Target, the probable endolytic peptidoglycan transglycosylase RlpA from Bacteroidota (possibly one domain of it): MTRLLQLTIFFLIISTGFSFAQKQGNASYYSHRLKGRHTSDGGKYHPDSMTCAHRTYPLGTILRVRNPKNSKQVFVRVTDRGPHQRRLMIDLSYSAAKQLEIIGAGIALVEVTRLDSMPLSIPTPIYSPLPILRVSKVDVNKTLQPAS

Starting binder, a nanobody (VHH): QVQLVESGGGSVQAGGSLRLSCAASGTTHLFQLMGWFRQAPGKEREGVAALKPKTGKKYYADSVKGRFTVSLDNAKNTVYLQMNSLKPEDTALYYCAASLQVTVKVLRARYYLYWGQGTQVTVSA

This is the structural model for those sequences.
């Protein structure tokens, strides 16, 4: 009893911690008609780019988006605001939606995790330089997007 | 956070060699592709070479096959581009890039999420 209860509590703690970092919601994707339309980050939408719209995550945030039905995942940058429909959590670029295999469904449930909230398991030197600042994320966002 | 810093660019005569370096830092263990791209004035950015860090599989544009070699030093988190038999047509700003996913067309720039600021390579006739 006691050891089984301890294992149950430990499993629940790990599960809830993982659930805290992950959000579920409906994904849709951009219409091809929106190619070249200005996005909230000052760029333009391109269907081949690995990007998304989200209402609240900071622009430039990298998200892992997972399709639980097929276990496929993509990493996308938040470049735009929306979707405005509250039943939708995220709008994906066409290429991101295609890799998740959700084009045919049109709308699909996905799991979203901020990359910066995922556990790090990097083999680094004893002292990691602190070159990756929030300000560097802004500069990296400028350098991380291909020229359109 | 991820940074990619290129170095090793410069000017050489046709037939010469250069070695470009790209030092990567941050969450580099998530990279599924690392690659080199180039952009000449007035032209679109084009893929040059890429590799998969986990398997070592390498990819080259037809225009550079046999002349350029991409490699990775995992201990230094540094990807290299050895450029031999350089031609004036190789003159461009060279960028290092990384992707968090593998795509069918690994040399397509729009699939890459992380980019360096570039290093200039100039090849004189």
């Amino acid at each position: 009893m006691t050891r089984l209860l301890q294992l149950t509590i430990f499993f629940l703690i790990i599960s809830t911690g993982f659930s805290f970092a992950q959000k579920q919601g409906n994904a849709s994707y951009y219409s091809h008609r929106l190619k070249g339309r200005h996005t909230s980050d000052g760029g333009k939408y391109h269907p081949d780019s690995m990007t998304c719209a989200h209402r609240t995550y900071p622009l430039g945030t990298i998200l892992r988006v997972r399709n639980p039905k097929n276990s496929k995942q993509v990493f996308v940058r938040v470049t735009d605001r929306g979707p405005h429909q509250r039943r939708l959590m995220i709008d994906l670029s066409y290429s991101a939606a295609k890799q998740l295999e959700i084009i045919g469904a049109g709308i699909a449930l996905v799991e979203v995790t901020r990359l910066d909230s995922m556990p790090l398991s990097i083999p680094t030197p004893i002292y990691s330089p602190l070159p990756i600042l929030r300000v560097s994320k802004v500069d990296v966002n400028k350098t991380l997007q291909p020229a359109s | 956070q991820v940074q990619l810093v290129e170095s090793g660019g410069g000017s050489v005569q046709a037939g010469g060699s250069l070695r470009l370096s790209c030092a990567a830092s941050g969450t580099t263990h998530l990279f599924q592709l690392m690659g080199w791209f180039r952009q000449a004035p007035g032209k679109e950015r084009e893929g040059v070479a890429a590799l998969k860090p986990k398997t070592g599989k390498k990819y080259y544009a037809d225009s550079v096959k046999g002349r350029f070699t991409v490699s990775l030093d995992n201990a230094k988190n540094t990807v290299y581009l050895q450029m031999n038999s350089l031609k004036p047509e190789d003159t461009a700003l060279y960028y290092c890039a990384a992707s968090l996913q593998v795509t069918v067309k690994v040399l397509r720039a729009r699939y890459y999420l992380y980019w360096g600021q570039g290093t200039q390579v100039t090849v004189s006739a």

The site combines a strand surface, around the target's Phe75 and Arg77, with a loop carrying His46, Asp48, Ser49 and Met50. The starting nanobody meets both through CDR3, while CDR1 reaches the target's Leu115 and Leu120, and the binder's Tyr114 and Trp115 lie against the target's Leu144. Residues are numbered sequentially along each chain, not by an antibody scheme. All structures and binding effects here come from computation, not from experiment.

## Variant 1: positions 26 and 29

The binder gets asparagine in place of both Gly26 and His29, in CDR1. Gly26 has no lasting contact with the target, and His29 only grazes its Leu120 and Ser121.

The pair is predicted to destabilize the complex. Asn26 brushes the target's Leu130, Asn29 holds nothing, and the nanobody moves enough for its Leu30 to leave the target's Leu115. Small polar side chains probably offer little to this largely nonpolar stretch.

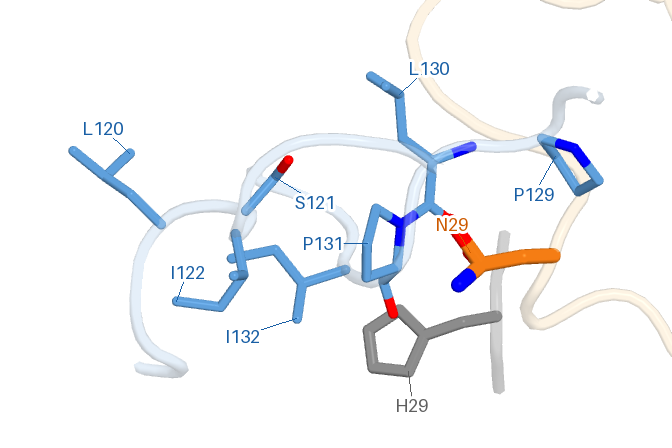
Asparagine in place of His29 near target Leu120, Ser121 and Leu130, with the old side chain gray, the new one orange and the target's residues blue. Each close-up shows one of several predicted models, with close polar atoms joined by dashes; the text counts only contacts that most of the models share.

## Variant 2: positions 101 and 110

CDR3 takes asparagine in place of Gln101 and tyrosine in place of Arg110. Gln101 rests against the target's Met50 and Phe75 and hydrogen-bonds to the Phe75 backbone. Arg110 hydrogen-bonds to the target's His46 and lies against His46 and Asp48.

Together these changes are predicted to stabilize the complex, and both enter the working design. Asn101 keeps the glutamine's contacts with a shorter side chain, while Tyr110 keeps the arginine's and adds the target's Ser49. With a small repositioning, the binder's Tyr114 gains the target's Ile62 and Leu30 loosens from Leu115. A ring may cover the loop better than a flexible arginine, but the gain cannot be assigned to either change alone.

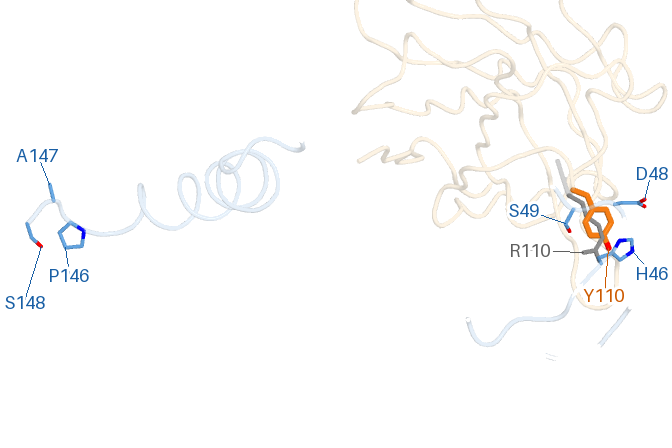
Tyrosine in place of Arg110, with target His46, Asp48 and Ser49.

## Variant 3: positions 30 and 110

This variant has phenylalanine in place of Leu30, which now just skims the target's Leu115, and asparagine in place of Tyr110, which spans the target's His46, Asp48 and Ser49.

The predicted effect is destabilizing, so the working design stands. Phe30 finds no steady partner. Asn110 still touches Asp48 and Ser49 and hydrogen-bonds to the Asp48 backbone, but it loses His46 as the binder shifts. That loss is a plausible cause, though Phe30 may contribute.

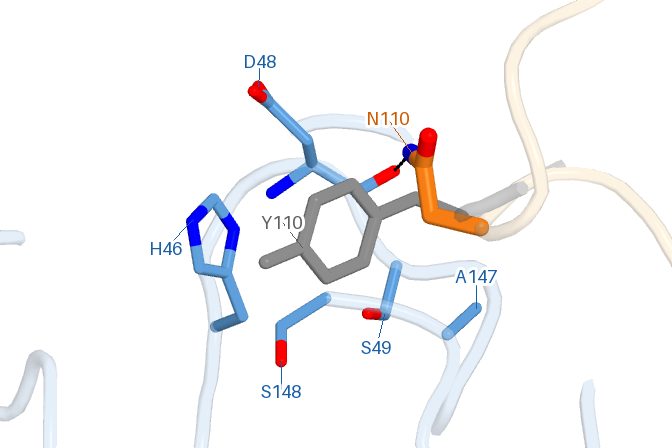
Asparagine in place of Tyr110, beside target His46, Asp48 and Ser49.

## Variant 4: positions 29 and 101

Tyrosine goes in place of both His29 and Asn101. In the working design His29 is clear of the target, while Asn101 sits against the target's Met50 and Phe75 and bonds to the Phe75 backbone.

The complex is predicted to be less stable. Tyr29 engages nothing, whereas Tyr101 keeps the asparagine's contacts and adds the target's Ile132. The nanobody docks differently, however, which suggests that the ring may be too bulky for the earlier arrangement. The two changes cannot be weighed separately.

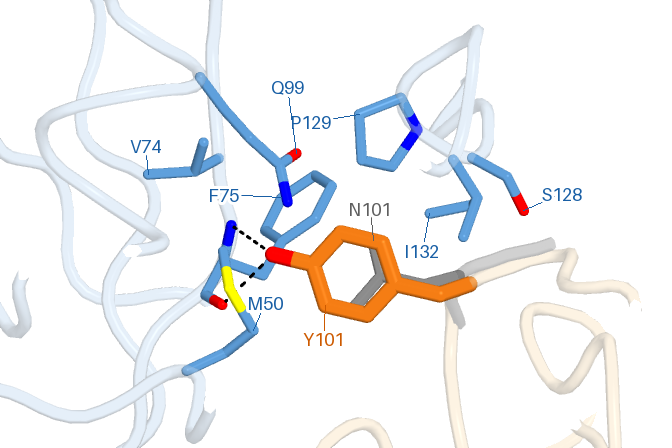
Tyrosine in place of Asn101 near target Met50, Phe75 and Ile132, with the old binder overlaid on the new pose.

## Variant 5: position 101

The only change is leucine in place of Asn101, the residue that touches the target's Met50 and Phe75 and hydrogen-bonds to the Phe75 backbone.

This is predicted to destabilize the complex severely. The model settles on no reliable placement, so there are no new contacts to read. Leucine is close to asparagine in size but has no polar group. The likely lesson is that this position needs a hydrogen-bonding side chain despite its nonpolar neighbours, as glutamine, asparagine and tyrosine all keep the bond to the target's backbone.

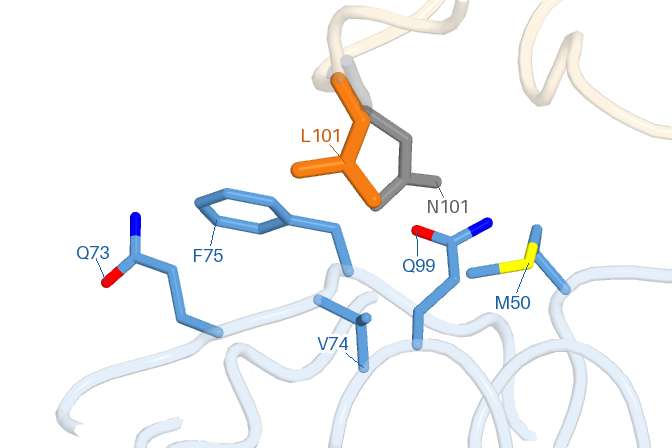
Leucine in place of Asn101, with the variant laid onto the earlier design's pose near target Met50, Val74 and Phe75.

## Variant 6: position 110

Here glutamine stands in place of Tyr110, which hydrogen-bonds to the target's His46 and covers His46, Asp48 and Ser49.

On its own, the change is predicted to destabilize the complex. The binder moves a little, and Gln110 retains Asp48 and Ser49 but not His46. Both amides tried here give up the histidine, whereas arginine and tyrosine reach it, so a long side chain with a broad, flat end seems to suit this loop.

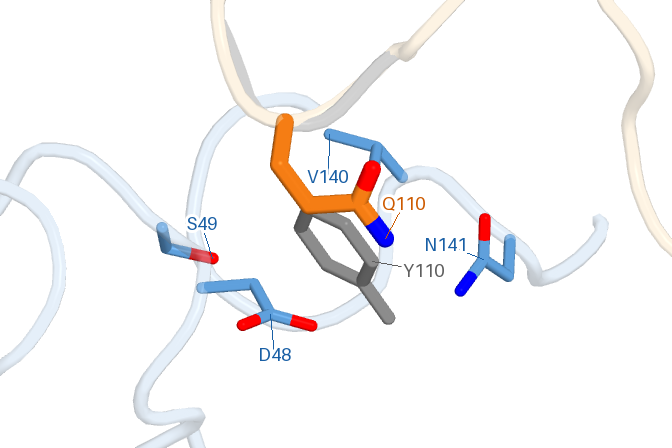
Glutamine in place of Tyr110 by target Asp48 and Ser49, with the old binder superposed on the new pose.

## Variant 7: position 53

CDR2 receives threonine in place of Pro53, which has no regular contact with the target.

Predicted stability is essentially unchanged, and the proline stays. Thr53 is also out of contact, and the binder shifts only modestly. The position is probably too far from the interface to matter much.

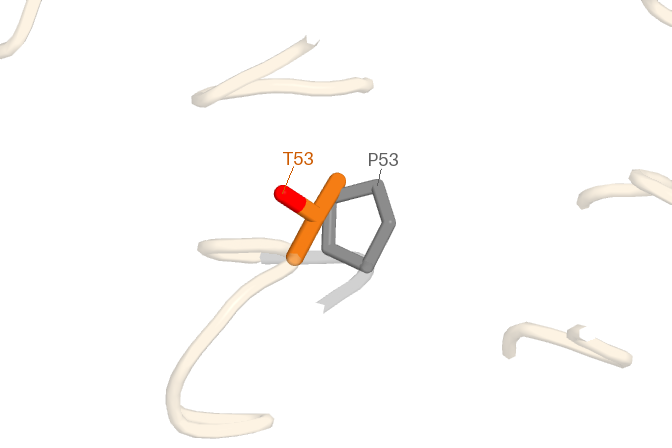
Threonine in place of Pro53, with no target residue close enough to draw.

## Variant 8: position 111

This variant puts leucine in place of Tyr111, a CDR3 residue that leans on the target's Met50.

The change is predicted neither to stabilize nor to destabilize the complex appreciably, and it is not kept. Leu111 has no steady contact, and the nanobody adopts another orientation. Either the tyrosine's contact with Met50 is worth little or the new arrangement makes up for it.

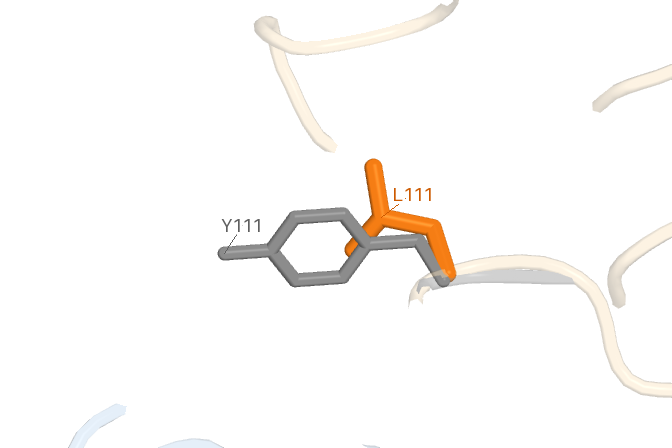
Leucine in place of Tyr111, with the old binder laid onto the new pose and no target residue near enough to show.

## Variant 9: positions 100 and 113

Glycine goes in place of both Leu100 and Leu113. Both leucines press against the target's Phe75, and the backbone of Leu113 hydrogen-bonds to the target's Arg77.

A large destabilization is predicted. In a different docking arrangement, Gly113 keeps the backbone bond but loses Phe75, and Gly100 hardly reaches that residue. Removing the hydrophobic cover from the ring probably explains much of the loss, and two glycines may also make CDR3 floppier. How the cost divides between them is unknown.

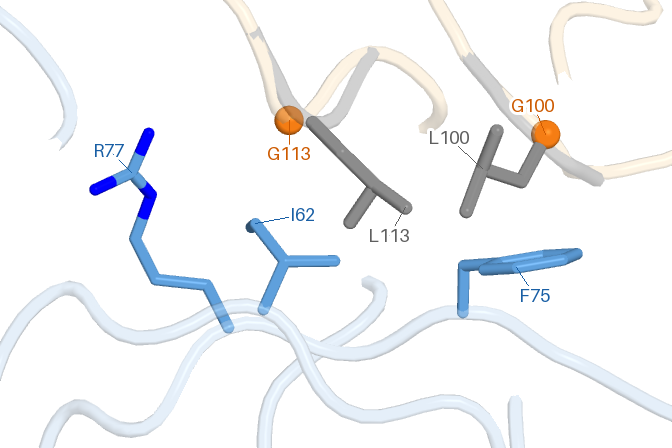
Glycine in place of Leu100 and Leu113 near target Ile62, Phe75 and Arg77, with the old binder overlaid on the new pose.

## Variant 10: position 100

The binder carries valine in place of Leu100, one of its contacts with the target's Phe75.

Conservative as it looks, this change is predicted to destabilize the complex strongly. Val100 still meets Phe75 and also touches the target's Leu115, but the nanobody sits differently. Valine is shorter and branches nearer the backbone, so it may be unable to fit the ring as leucine does. Hydrophobicity alone seems insufficient here.

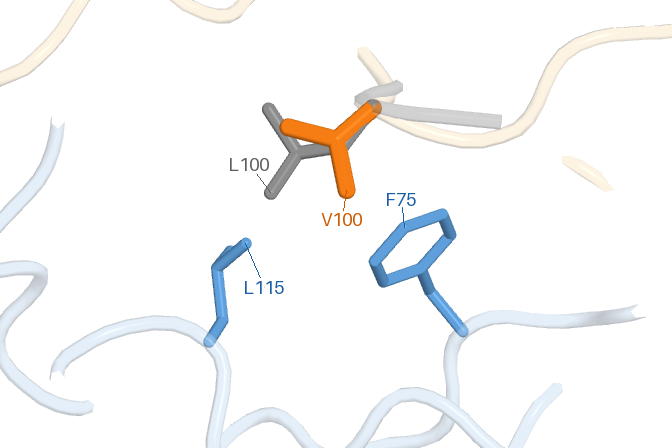
Valine in place of Leu100 with target Phe75 and Leu115, the old binder superposed on the new pose.

## Variant 11: positions 29 and 102

The changes are isoleucine in place of His29, which is out of contact, and asparagine in place of Val102, which lightly touches the target's Gln99.

The complex is predicted to be about as stable as before, and neither change is carried forward. After a small shift, Ile29 lies against the target's Leu115, while Asn102 only brushes Gln99. The added hydrophobic contact may be too peripheral to count, or the other change may offset it.

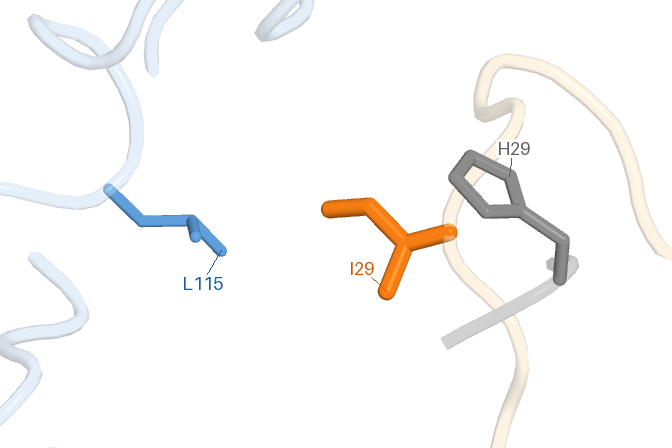
Isoleucine in place of His29 next to target Leu115, with the old binder laid onto the new pose.

## Variant 12: position 108

This variant has asparagine in place of Arg108, which forms a salt bridge with the target's Asp48.

The change is predicted to stabilize the complex, and it joins the working design. Asn108 hydrogen-bonds to the same aspartate, and the nanobody takes up a different orientation. An exposed salt bridge often yields little, because both charges must shed water and a long side chain must be held still. A short amide may satisfy Asp48 more cheaply, or the gain may come from the new orientation.

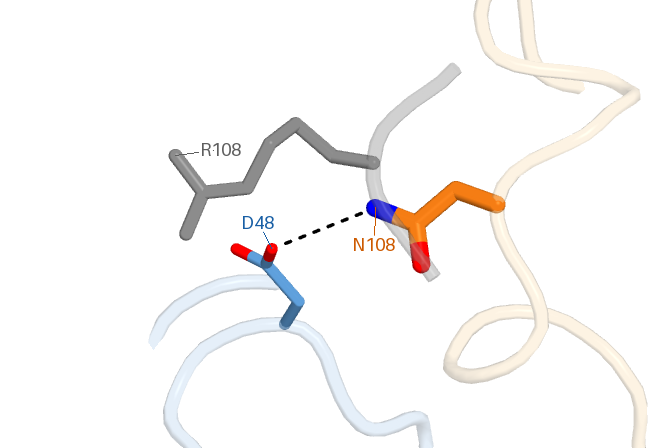
Asparagine in place of Arg108, with target Asp48.

## Variant 13: positions 29 and 100

Tyrosine goes in place of His29, still clear of the target, and phenylalanine in place of Leu100, which rests on the target's Phe75.

The two are predicted to destabilize the complex and are not kept. Tyr29 touches the target's Met118 and hydrogen-bonds to the Pro119 backbone, while Phe100 meets Phe75 and Leu115. As with valine at position 100, the extra contacts come with altered docking. Leucine's particular shape may be what fits best, although Tyr29 could share the cost.

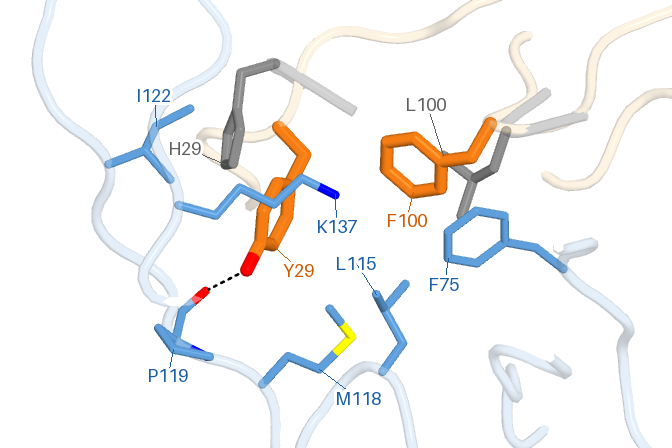
Tyrosine in place of His29 and phenylalanine in place of Leu100 near target Phe75, Leu115, Met118 and Pro119, with the old binder overlaid on the new pose.

## Variant 14: position 102

CDR3 gets alanine in place of Val102, whose only contact is a glancing one with the target's Gln99.

The predicted effect is roughly neutral, and valine remains. Ala102 grazes Gln99 too, with a minor shift of the binder. As in the variant with asparagine here, this side chain appears to contribute little.

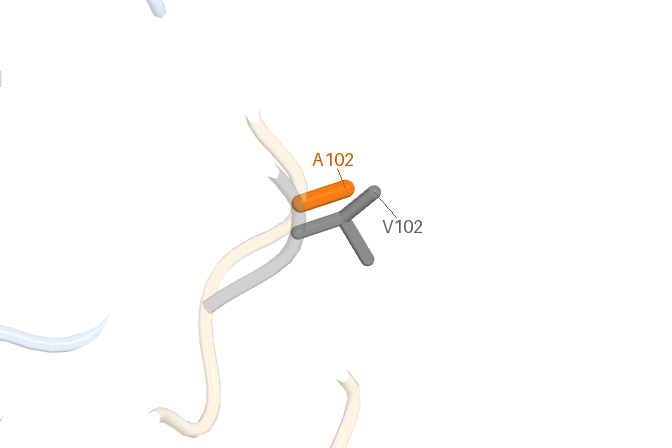
Alanine in place of Val102, with no target residue within drawing range.

## Variant 15: position 112

The change is threonine in place of Tyr112, a CDR3 residue with no persistent target contact.

It is predicted to destabilize the complex greatly. Thr112 makes no steady contact either, yet the nanobody docks differently. The contacts do not explain this result. One possibility is that the tyrosine supports the shape of CDR3 from within the binder.

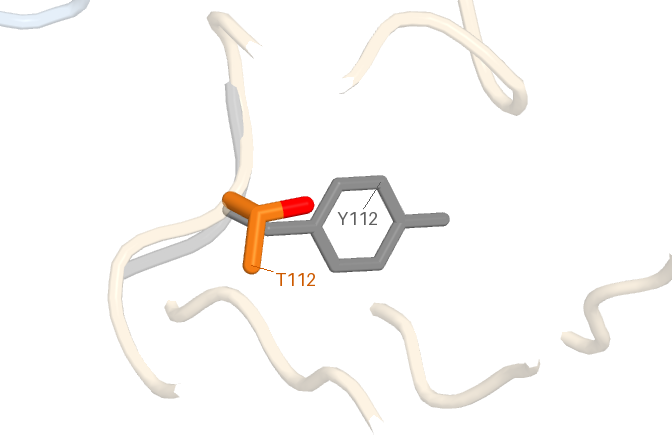
Threonine in place of Tyr112, with the old binder laid onto the new pose and no target residue close enough to draw.

## The final design and what the target wants

The best design overall is variant 12, with asparagine in place of Gln101 and Arg108 and tyrosine in place of Arg110. Its complex is predicted to be far more stable than the starting one, with a confidently modelled interface.

Final sequence: QVQLVESGGGSVQAGGSLRLSCAASGTTHLFQLMGWFRQAPGKEREGVAALKPKTGKKYYADSVKGRFTVSLDNAKNTVYLQMNSLKPEDTALYYCAASLNVTVKVLNAYYYLYWGQGTQVTVSA

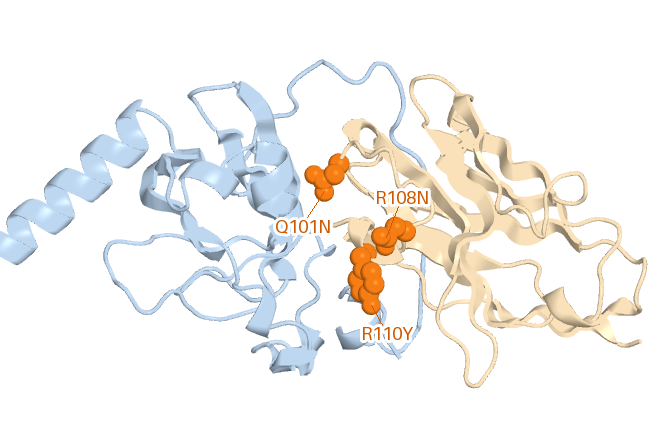
The whole final complex, with the target pale blue, the binder pale orange and the side chains that differ from the start as orange spheres.

The predictions favor an interface carried by CDR3 and centred on the target's Phe75. Binder positions 100 and 113 cover that ring with leucines, and the backbone at 113 bonds to the target's Arg77. Position 101 suits a compact amide that touches the target's Met50 and Phe75 while bonding to the Phe75 backbone.

On the target's loop, the predictions favor asparagine over arginine at binder position 108, facing Asp48, and tyrosine at 110, lying across His46, Asp48 and Ser49. The binder's Tyr111 ends up against the target's Met50 and hydrogen-bonded to its Ser95, though leucine was tolerated there in an earlier design.

The predictions argue against leucine at 101, amides at 110, shrinking Leu100 and replacing Tyr112 with a small residue. They also give reason for caution with aromatic rings at 100 or 101, each tried only alongside another change. No variant with changes in CDR1, at Pro53 or at Val102 brings a predicted gain, and extra contacts do not by themselves make a better design.